Researcher: The target is the S1 motif domain of polyribonucleotide nucleotidyltransferase from Anaplasma phagocytophilum. The site spans strands and nearby loops and helical segments, and the binder is a nanobody.

Target sequence: GKIYSGEVCELAKYGAFVTFLGARKGLVHISEIRNEHINAVADVLAVGDKVKVLVIDMDKDHIQLSMR

Starting nanobody: ELQLVESGGGLVQAGGSLTVSCAASGFTSSIQTLGWSRQAPGKERELVAAIFRRGVTMYADTVKGRFTISRDNAKNTLYLQMNSLKPEDTAMYYCAADPSIVLGMSVTAYEYWGQGTQVTVSG

Predicted starting complex, target first:
Amino acid sequence: GKIYSGEVCELAKYGAFVTFLGARKGLVHISEIRNEHINAVADVLAVGDKVKVLVIDMDKDHIQLSMR
Amino acid sequence: ELQLVESGGGLVQAGGSLTVSCAASGFTSSIQTLGWSRQAPGKERELVAAIFRRGVTMYADTVKGRFTISRDNAKNTLYLQMNSLKPEDTAMYYCAADPSIVLGMSVTAYEYWGQGTQVTVSG
């Protein structure tokens, strides 16, 4: 897949929400942030971080992203 | 205009050690991720290590335990300490940089590249 530039807009215990391609928003699940286990999303990411993401799944209103 | 200049490559015996360096100059304040890639003859360029501003590091499985990436923020210099070198490590080593946090191992995620420094491992 294609890599997109995005920005972290919100953190949750289960992952990070990222805006990309203008108004699109997707979720990087905590298991998709690194190849290695992380204890908390906030240890690695913060709101406002510029990130590179890959779209791994897309259905009607849900976009799933990866940083792995 | 960001510039990346690698140095420190050379010929080294198998089992030996070598440190390569990358000096960054120009517009360095916007860079979030720095990395090292390598390209052996006839092979695709592959990322071997990366580091981002919070000090989180990433390594390819093929170099884990042998290579250490580090940076000196005051000097805008990135280092790769390579230990227990093998003939398979022979490659051109390239410094890479990106204004975004890149946590994956894809070379296509990086916008800026140096010209490379050759590392040759004999034996």

How do they meet?

Modeller: Every structure and outcome here is a computed prediction rather than a measurement. Numbering runs sequentially along each chain. The binder's CDR3 loop lies along the target strand from Asp49 to Lys52 and reaches Met67, while CDR2 meets target Arg34, Val44 and Asp49.

Researcher: Call the best design so far the incumbent, and take it as the parent of each mutant. Does Gly104→Ile cost us any binding?

Modeller: No, it brings a large predicted gain and becomes the incumbent. Glycine at this CDR3 position offers only a backbone hydrogen bond to target Met67. Isoleucine nestles against target Ile3, Lys52, Val53, Leu54 and Met67. Covering this mostly hydrophobic patch probably outweighs the loss of a salt bridge between binder framework Lys64 and target Glu36.

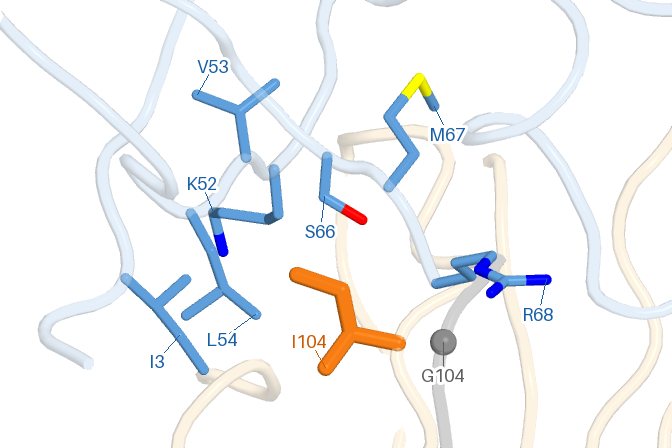
Gly104→Ile, with the old residue gray, the new one orange, and target residues including Ile3, Leu54 and Met67 blue. Dashes in these pictures mark polar contacts in a single prediction; some don't hold up in repeat predictions, and the text doesn't count them.

Researcher: What is the expected outcome of Arg54→Val/Ser100→Glu?

Modeller: Likely improved, and both changes carry forward. In CDR2, valine gives up the arginine's hydrogen bond to the target Val44 backbone. In CDR3, glutamate keeps the serine's packing against target Lys50, Val51 and Lys52, adding a salt bridge to Lys52 and a hydrogen bond to Ser5. Binder Arg53 also gains a hydrogen bond to the target Asp43 backbone, and binder Ile101 meets target Val51. The new charge pairing is a plausible contributor, but the effects of the two changes cannot be separated here.

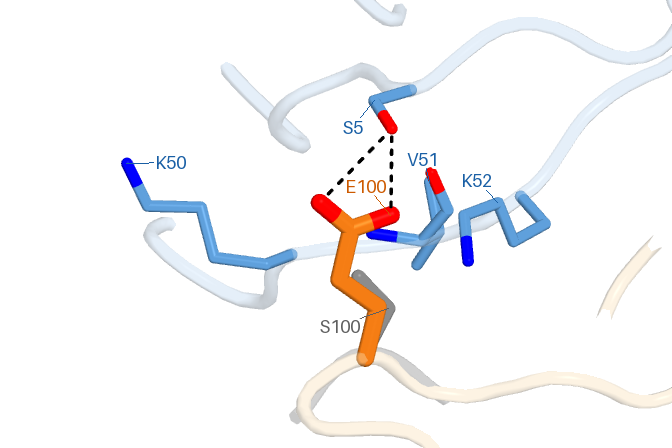
Ser100→Glu beside target Ser5, Lys50, Val51 and Lys52.

Researcher: Suppose I claim that Arg53→Glu binds better than the incumbent. Do you agree?

Modeller: I disagree; it is predicted to bind worse. This CDR2 arginine hydrogen-bonds to the backbone of target Asp43 and Val44, whereas glutamate holds no lasting contact. It is shorter and cannot donate hydrogen bonds to backbone carbonyls, and its charge may be unwelcome near Asp43.

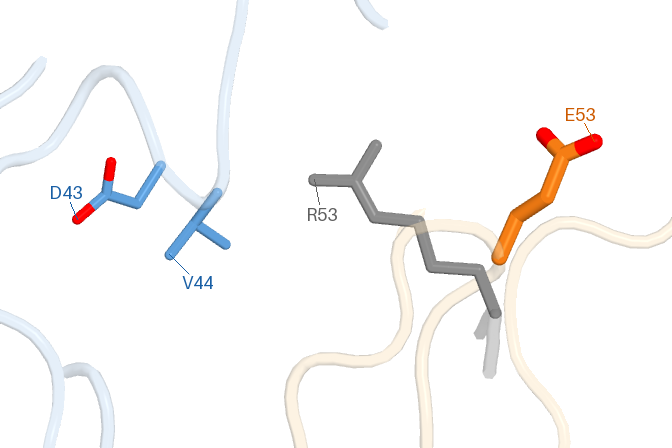
Arg53→Glu with target Asp43 and Val44.

Researcher: Can Phe52→Trp be regarded as beneficial?

Modeller: No, it is modelled as detrimental. The CDR2 phenylalanine only grazes target Val44, and tryptophan rests against it more fully. That added contact does not explain the decline, although the larger ring may be awkward to accommodate.

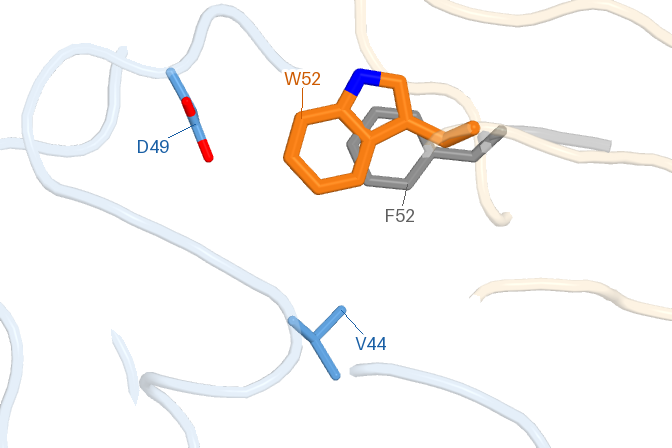
Phe52→Trp with target Val44 and Asp49.

Researcher: Does Ser106→Thr cost us anything?

Modeller: Yes, predicted binding falls. Either residue at this CDR3 position just brushes target Ile3, so the contacts give no reason. Threonine's extra methyl group might alter the loop's preferred shape.

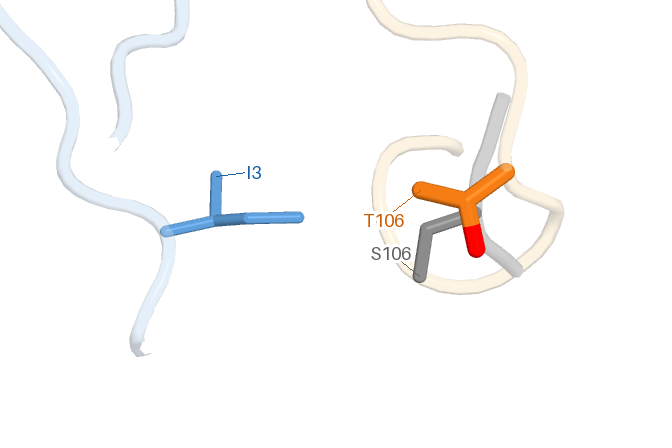
Ser106→Thr near target Ile3.

Researcher: How should Ile101→Tyr compare with the incumbent?

Modeller: Binding is expected to be severely impaired. Ile101 in CDR3 sits against target Asp49 and Val51, while its backbone pairs with that of target Lys50 and Lys52. The mutant has no reliably modelled placement on the target. My inference is that a bulky ring cannot fit while the backbones stay close enough to pair.

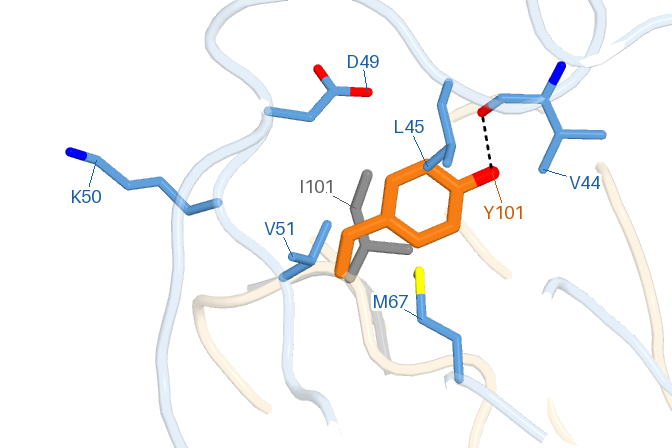
Ile101→Tyr among target residues including Asp49, Lys50 and Val51.

Researcher: My claim is that Phe52→Lys makes a better binder. Agree or disagree?

Modeller: Disagree; its computed binding is far worse. The binder's new lysine replaces a glancing contact with target Val44 by a hydrogen bond to that residue's backbone, but binder Arg53 loses its bond to target Asp43. Placing another positive charge beside Arg53 may be costly, and a hydrogen bond need not repay stripping water from a lysine.

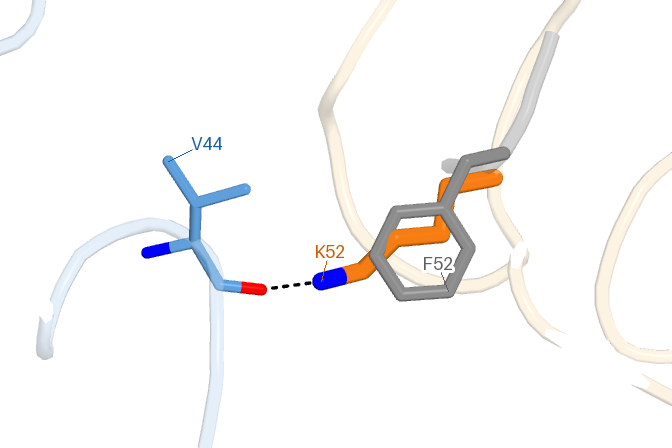
Phe52→Lys beside target Val44.

Researcher: Is Asp98→Tyr/Ile101→Phe beneficial for engaging the target?

Modeller: No, the prediction is strongly detrimental. These CDR3 changes remove the acid that pairs with target Lys52 and put a ring where isoleucine fits against target Asp49 and Val51. No dependable bound arrangement emerges. Either change could be responsible, though the ring at 101 recalls the tyrosine mutant there.

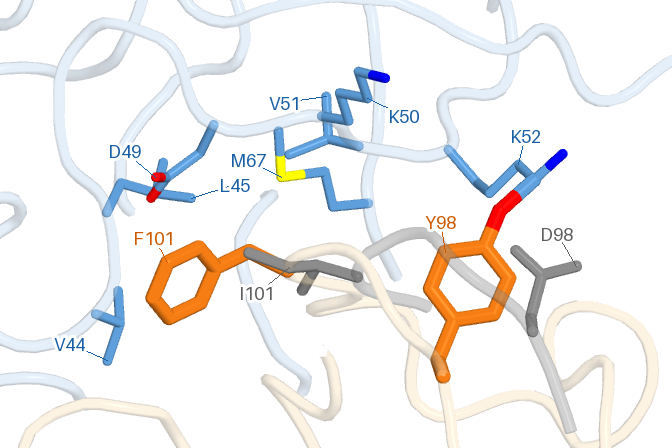
Asp98→Tyr/Ile101→Phe with target residues including Asp49, Val51 and Lys52.

Researcher: Is there a binding cost to Asp98→Pro?

Modeller: Yes, a large one is predicted. Proline cannot replace the aspartate's salt bridge to target Lys52, and it also restricts the backbone near the start of CDR3. The mutant's position on the target is uncertain, so lost charge and altered loop shape both remain possible causes.

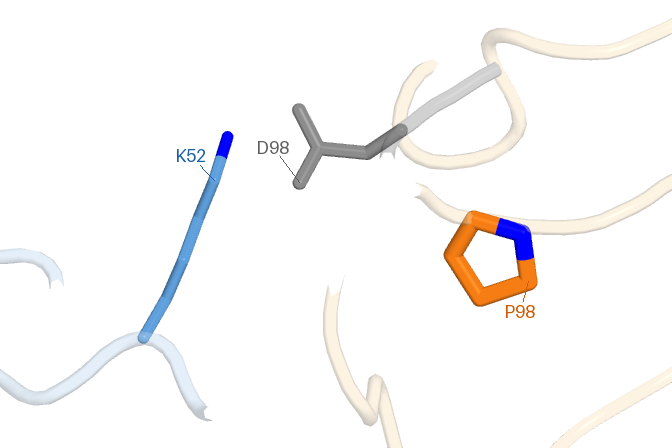
Asp98→Pro with target Lys52.

Researcher: Give me the expected outcome for Ala109→Glu.

Modeller: Likely much weaker than the incumbent. Ala109 in CDR3 hydrogen-bonds to target Lys52 through its own backbone, and the glutamate mutant yields no trustworthy complex. An acid near a lysine sounds attractive, but this longer side chain may crowd the existing arrangement or repel binder Asp98 and Glu100, which already engage that lysine.

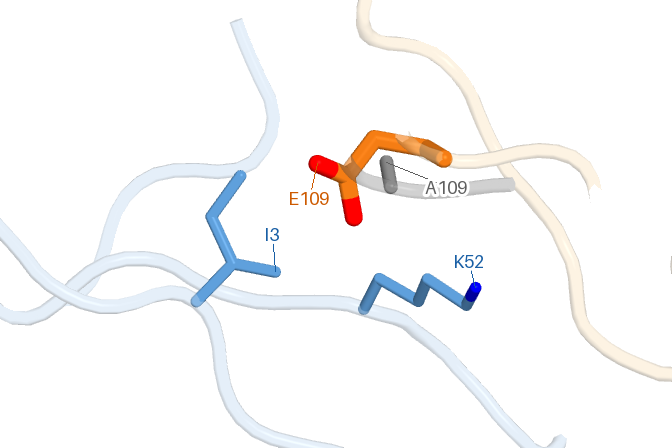
Ala109→Glu with target Ile3 and Lys52.

Researcher: Would you agree that Phe52→Thr binds better than the incumbent?

Modeller: No, it is predicted to be about equal, so phenylalanine stays. The faint contact with target Val44 disappears, as does the bond from binder Arg53 to target Asp43. The ring therefore seems dispensable. The lysine mutant loses the same bond, which suggests that this loss alone does not account for its steep decline.

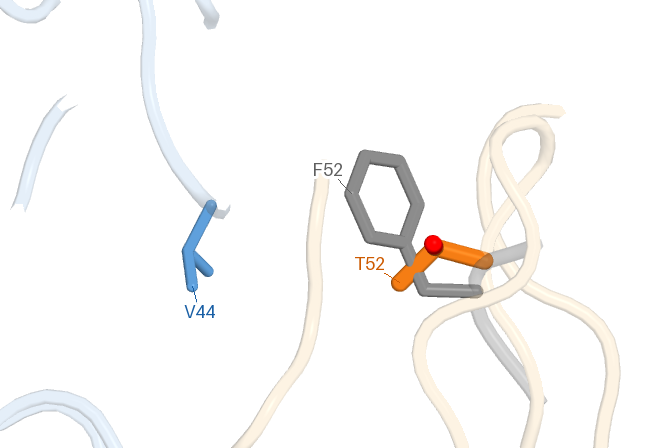
Phe52→Thr near target Val44.

Researcher: Can we count Val56→Ser as beneficial?

Modeller: No, it is inconsequential in the prediction, and valine stays. Both side chains at this CDR2 position only skim target Arg34. Binder Phe52 settles against target Val44, and binder Arg53 trades its bond to target Asp43 for a salt bridge with Asp49. Those rearrangements may roughly cancel.

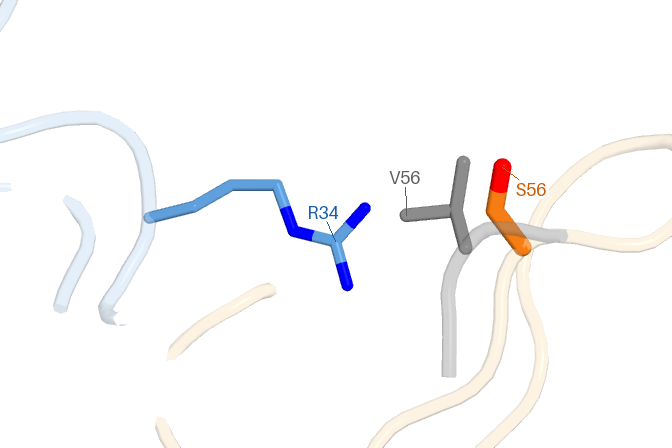
Val56→Ser beside target Arg34.

Researcher: Do we give up any binding with Val102→Trp?

Modeller: Yes, the computed loss is large. This CDR3 valine lies against target Lys52, in the middle of a closely engaged stretch of the loop. With tryptophan, the binder cannot be placed with any certainty. The indole ring is probably too big for the space.

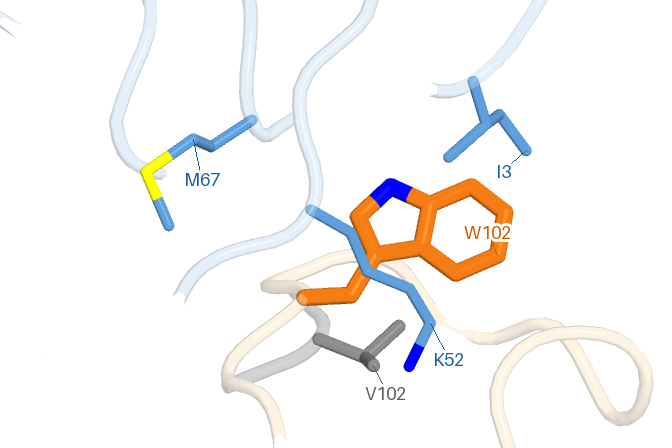
Val102→Trp with target Ile3, Lys52 and Met67.

Researcher: What do you expect from Thr108→Asp relative to the incumbent?

Modeller: Predicted binding improves, and this mutant becomes the incumbent. Threonine and aspartate both make only marginal contact with target Ile3 from this CDR3 position, so direct contacts leave the gain unexplained. Longer-range attraction to positive groups such as target Lys52 is possible, but no new salt bridge appears.

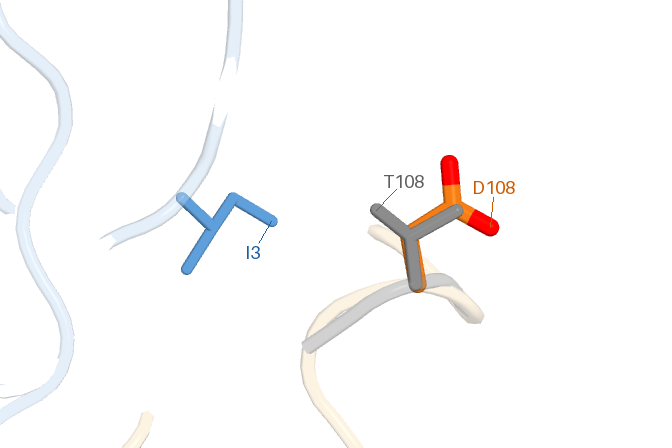
Thr108→Asp near target Ile3.

Researcher: Take the claim that Met58→Tyr improves on this incumbent. Agree or disagree?

Modeller: Disagree; it is modelled as binding worse. The CDR2 methionine lightly touches target Arg34, while tyrosine finds no stable contact. Binder Val56, which rests against Arg34 in this incumbent, loses that packing. A hydrogen bond gained between binder Arg53 and the target Val44 backbone apparently does not compensate.

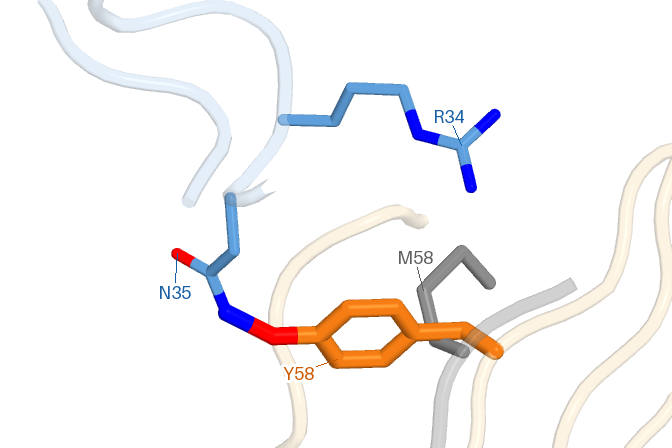
Met58→Tyr with target Arg34 and Asn35.

Researcher: Would Met58→Ile benefit engagement?

Modeller: No, it is expected to be detrimental. Isoleucine keeps the light touch on target Arg34, and binder Phe52 gains packing against target Val44, but binder Val56 again loses its hold on Arg34. Flexible methionine may support that neighbouring contact better than a ring or a branched side chain does.

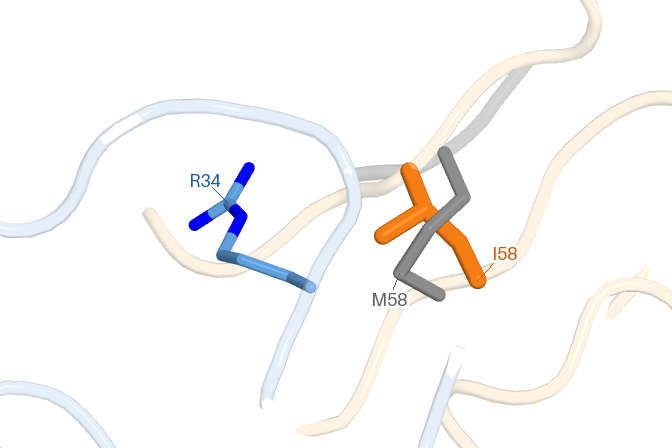
Met58→Ile beside target Arg34.

Researcher: Does Glu100→Trp cost us binding?

Modeller: Yes, binding is predicted to weaken. Tryptophan covers the same target surface and extends to Gly6, but forfeits the salt bridge to Lys52 and the hydrogen bond to Ser5. Elsewhere, binder Arg53 gains a bond to target Val44, and binder Val56 loses its packing against target Arg34. Matched polar interactions seem worth more at position 100 than extra bulk.

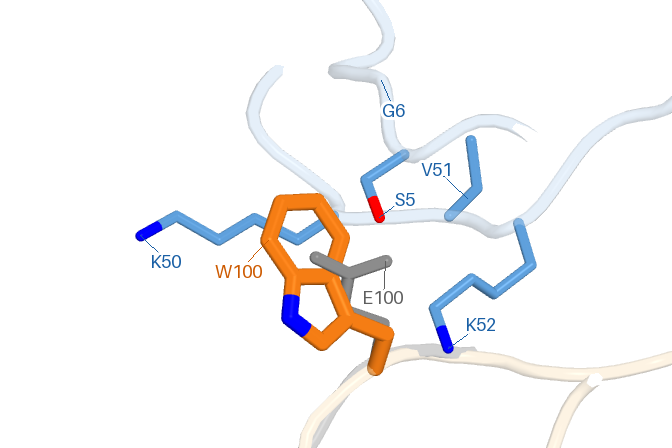
Glu100→Trp with target residues including Ser5, Gly6 and Lys52.

Researcher: Where is Leu103→Ile expected to stand against the incumbent?

Modeller: Likely far below it. This CDR3 leucine contacts target Ile33 and Met67; isoleucine keeps only Met67, and the binder shifts. Binder Val56 and Thr57 lose their interactions with target Arg34, and binder Glu100 its packing against target Ser5. New contacts form at target Val44 and Leu45 without making up the difference. The two side chains are the same size, so branching closer to the backbone probably spoils the fit.

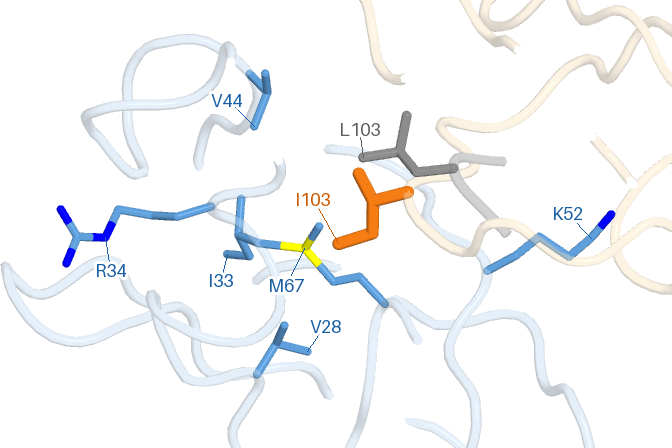
Leu103→Ile among target residues including Ile33, Arg34, Val44 and Met67.

Researcher: Say I claim that Ile104→Ser is a better binder. Do you agree?

Modeller: I disagree; predicted binding is far worse. Serine retains the incumbent's backbone hydrogen bond with target Met67 and touches Arg68, but the packing against target Ile3, Lys52, Val53, Leu54 and Met67 is gone. Like glycine, it appears too small to cover that patch, and its hydroxyl is a poor match for a nonpolar surface.

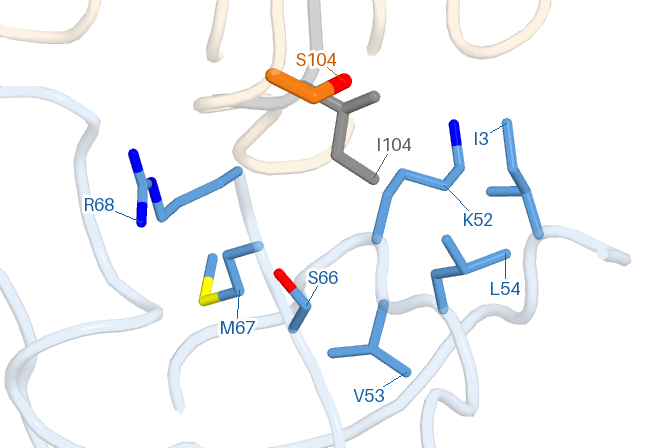
Ile104→Ser with target residues including Ile3, Leu54, Met67 and Arg68.

Researcher: Which design comes out best overall?

Modeller: The one carrying Arg54→Val/Ser100→Glu/Gly104→Ile/Thr108→Asp. It is predicted to bind far better than the starting nanobody, and its interface is modelled with confidence.

Its sequence: ELQLVESGGGLVQAGGSLTVSCAASGFTSSIQTLGWSRQAPGKERELVAAIFRVGVTMYADTVKGRFTISRDNAKNTLYLQMNSLKPEDTAMYYCAADPEIVLIMSVDAYEYWGQGTQVTVSG

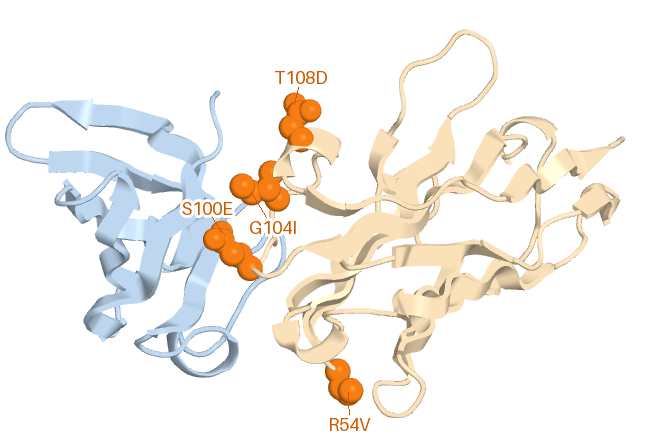
The whole final complex, with the target pale blue, the binder pale orange and the side chains that differ from the start as orange spheres.

Researcher: What does this target want from a binder?

Modeller: The predictions favor an interface carried by CDR3, with closely fitted aliphatic side chains. Binder Ile104 covers the patch around target Ile3, Leu54 and Met67, and binder Leu103 reaches target Ile33. Binder Ile101 pairs its backbone with the target strand, next to a compact Val102. Around target Lys52, the favored binder has acids at 98 and 100 and a small Ala109 offering its backbone. Aspartate is also preferred at binder position 108, for reasons the contacts do not show.

In CDR2, the predictions favor Arg53 as a hydrogen-bond donor to the target backbone and Met58 near target Arg34. Binder position 56 tolerates serine, and position 52 tolerates threonine but not tryptophan or lysine.

They argue most strongly against aromatic rings at binder positions 101 and 102, isoleucine at 103, glycine or serine at 104, proline at 98, glutamate at 109 and lysine at 52. Even threonine at 106 carries a predicted cost. Added contact alone is a poor guide on this surface, where the predictions favor side chains whose shape and charge preserve the fit of CDR3.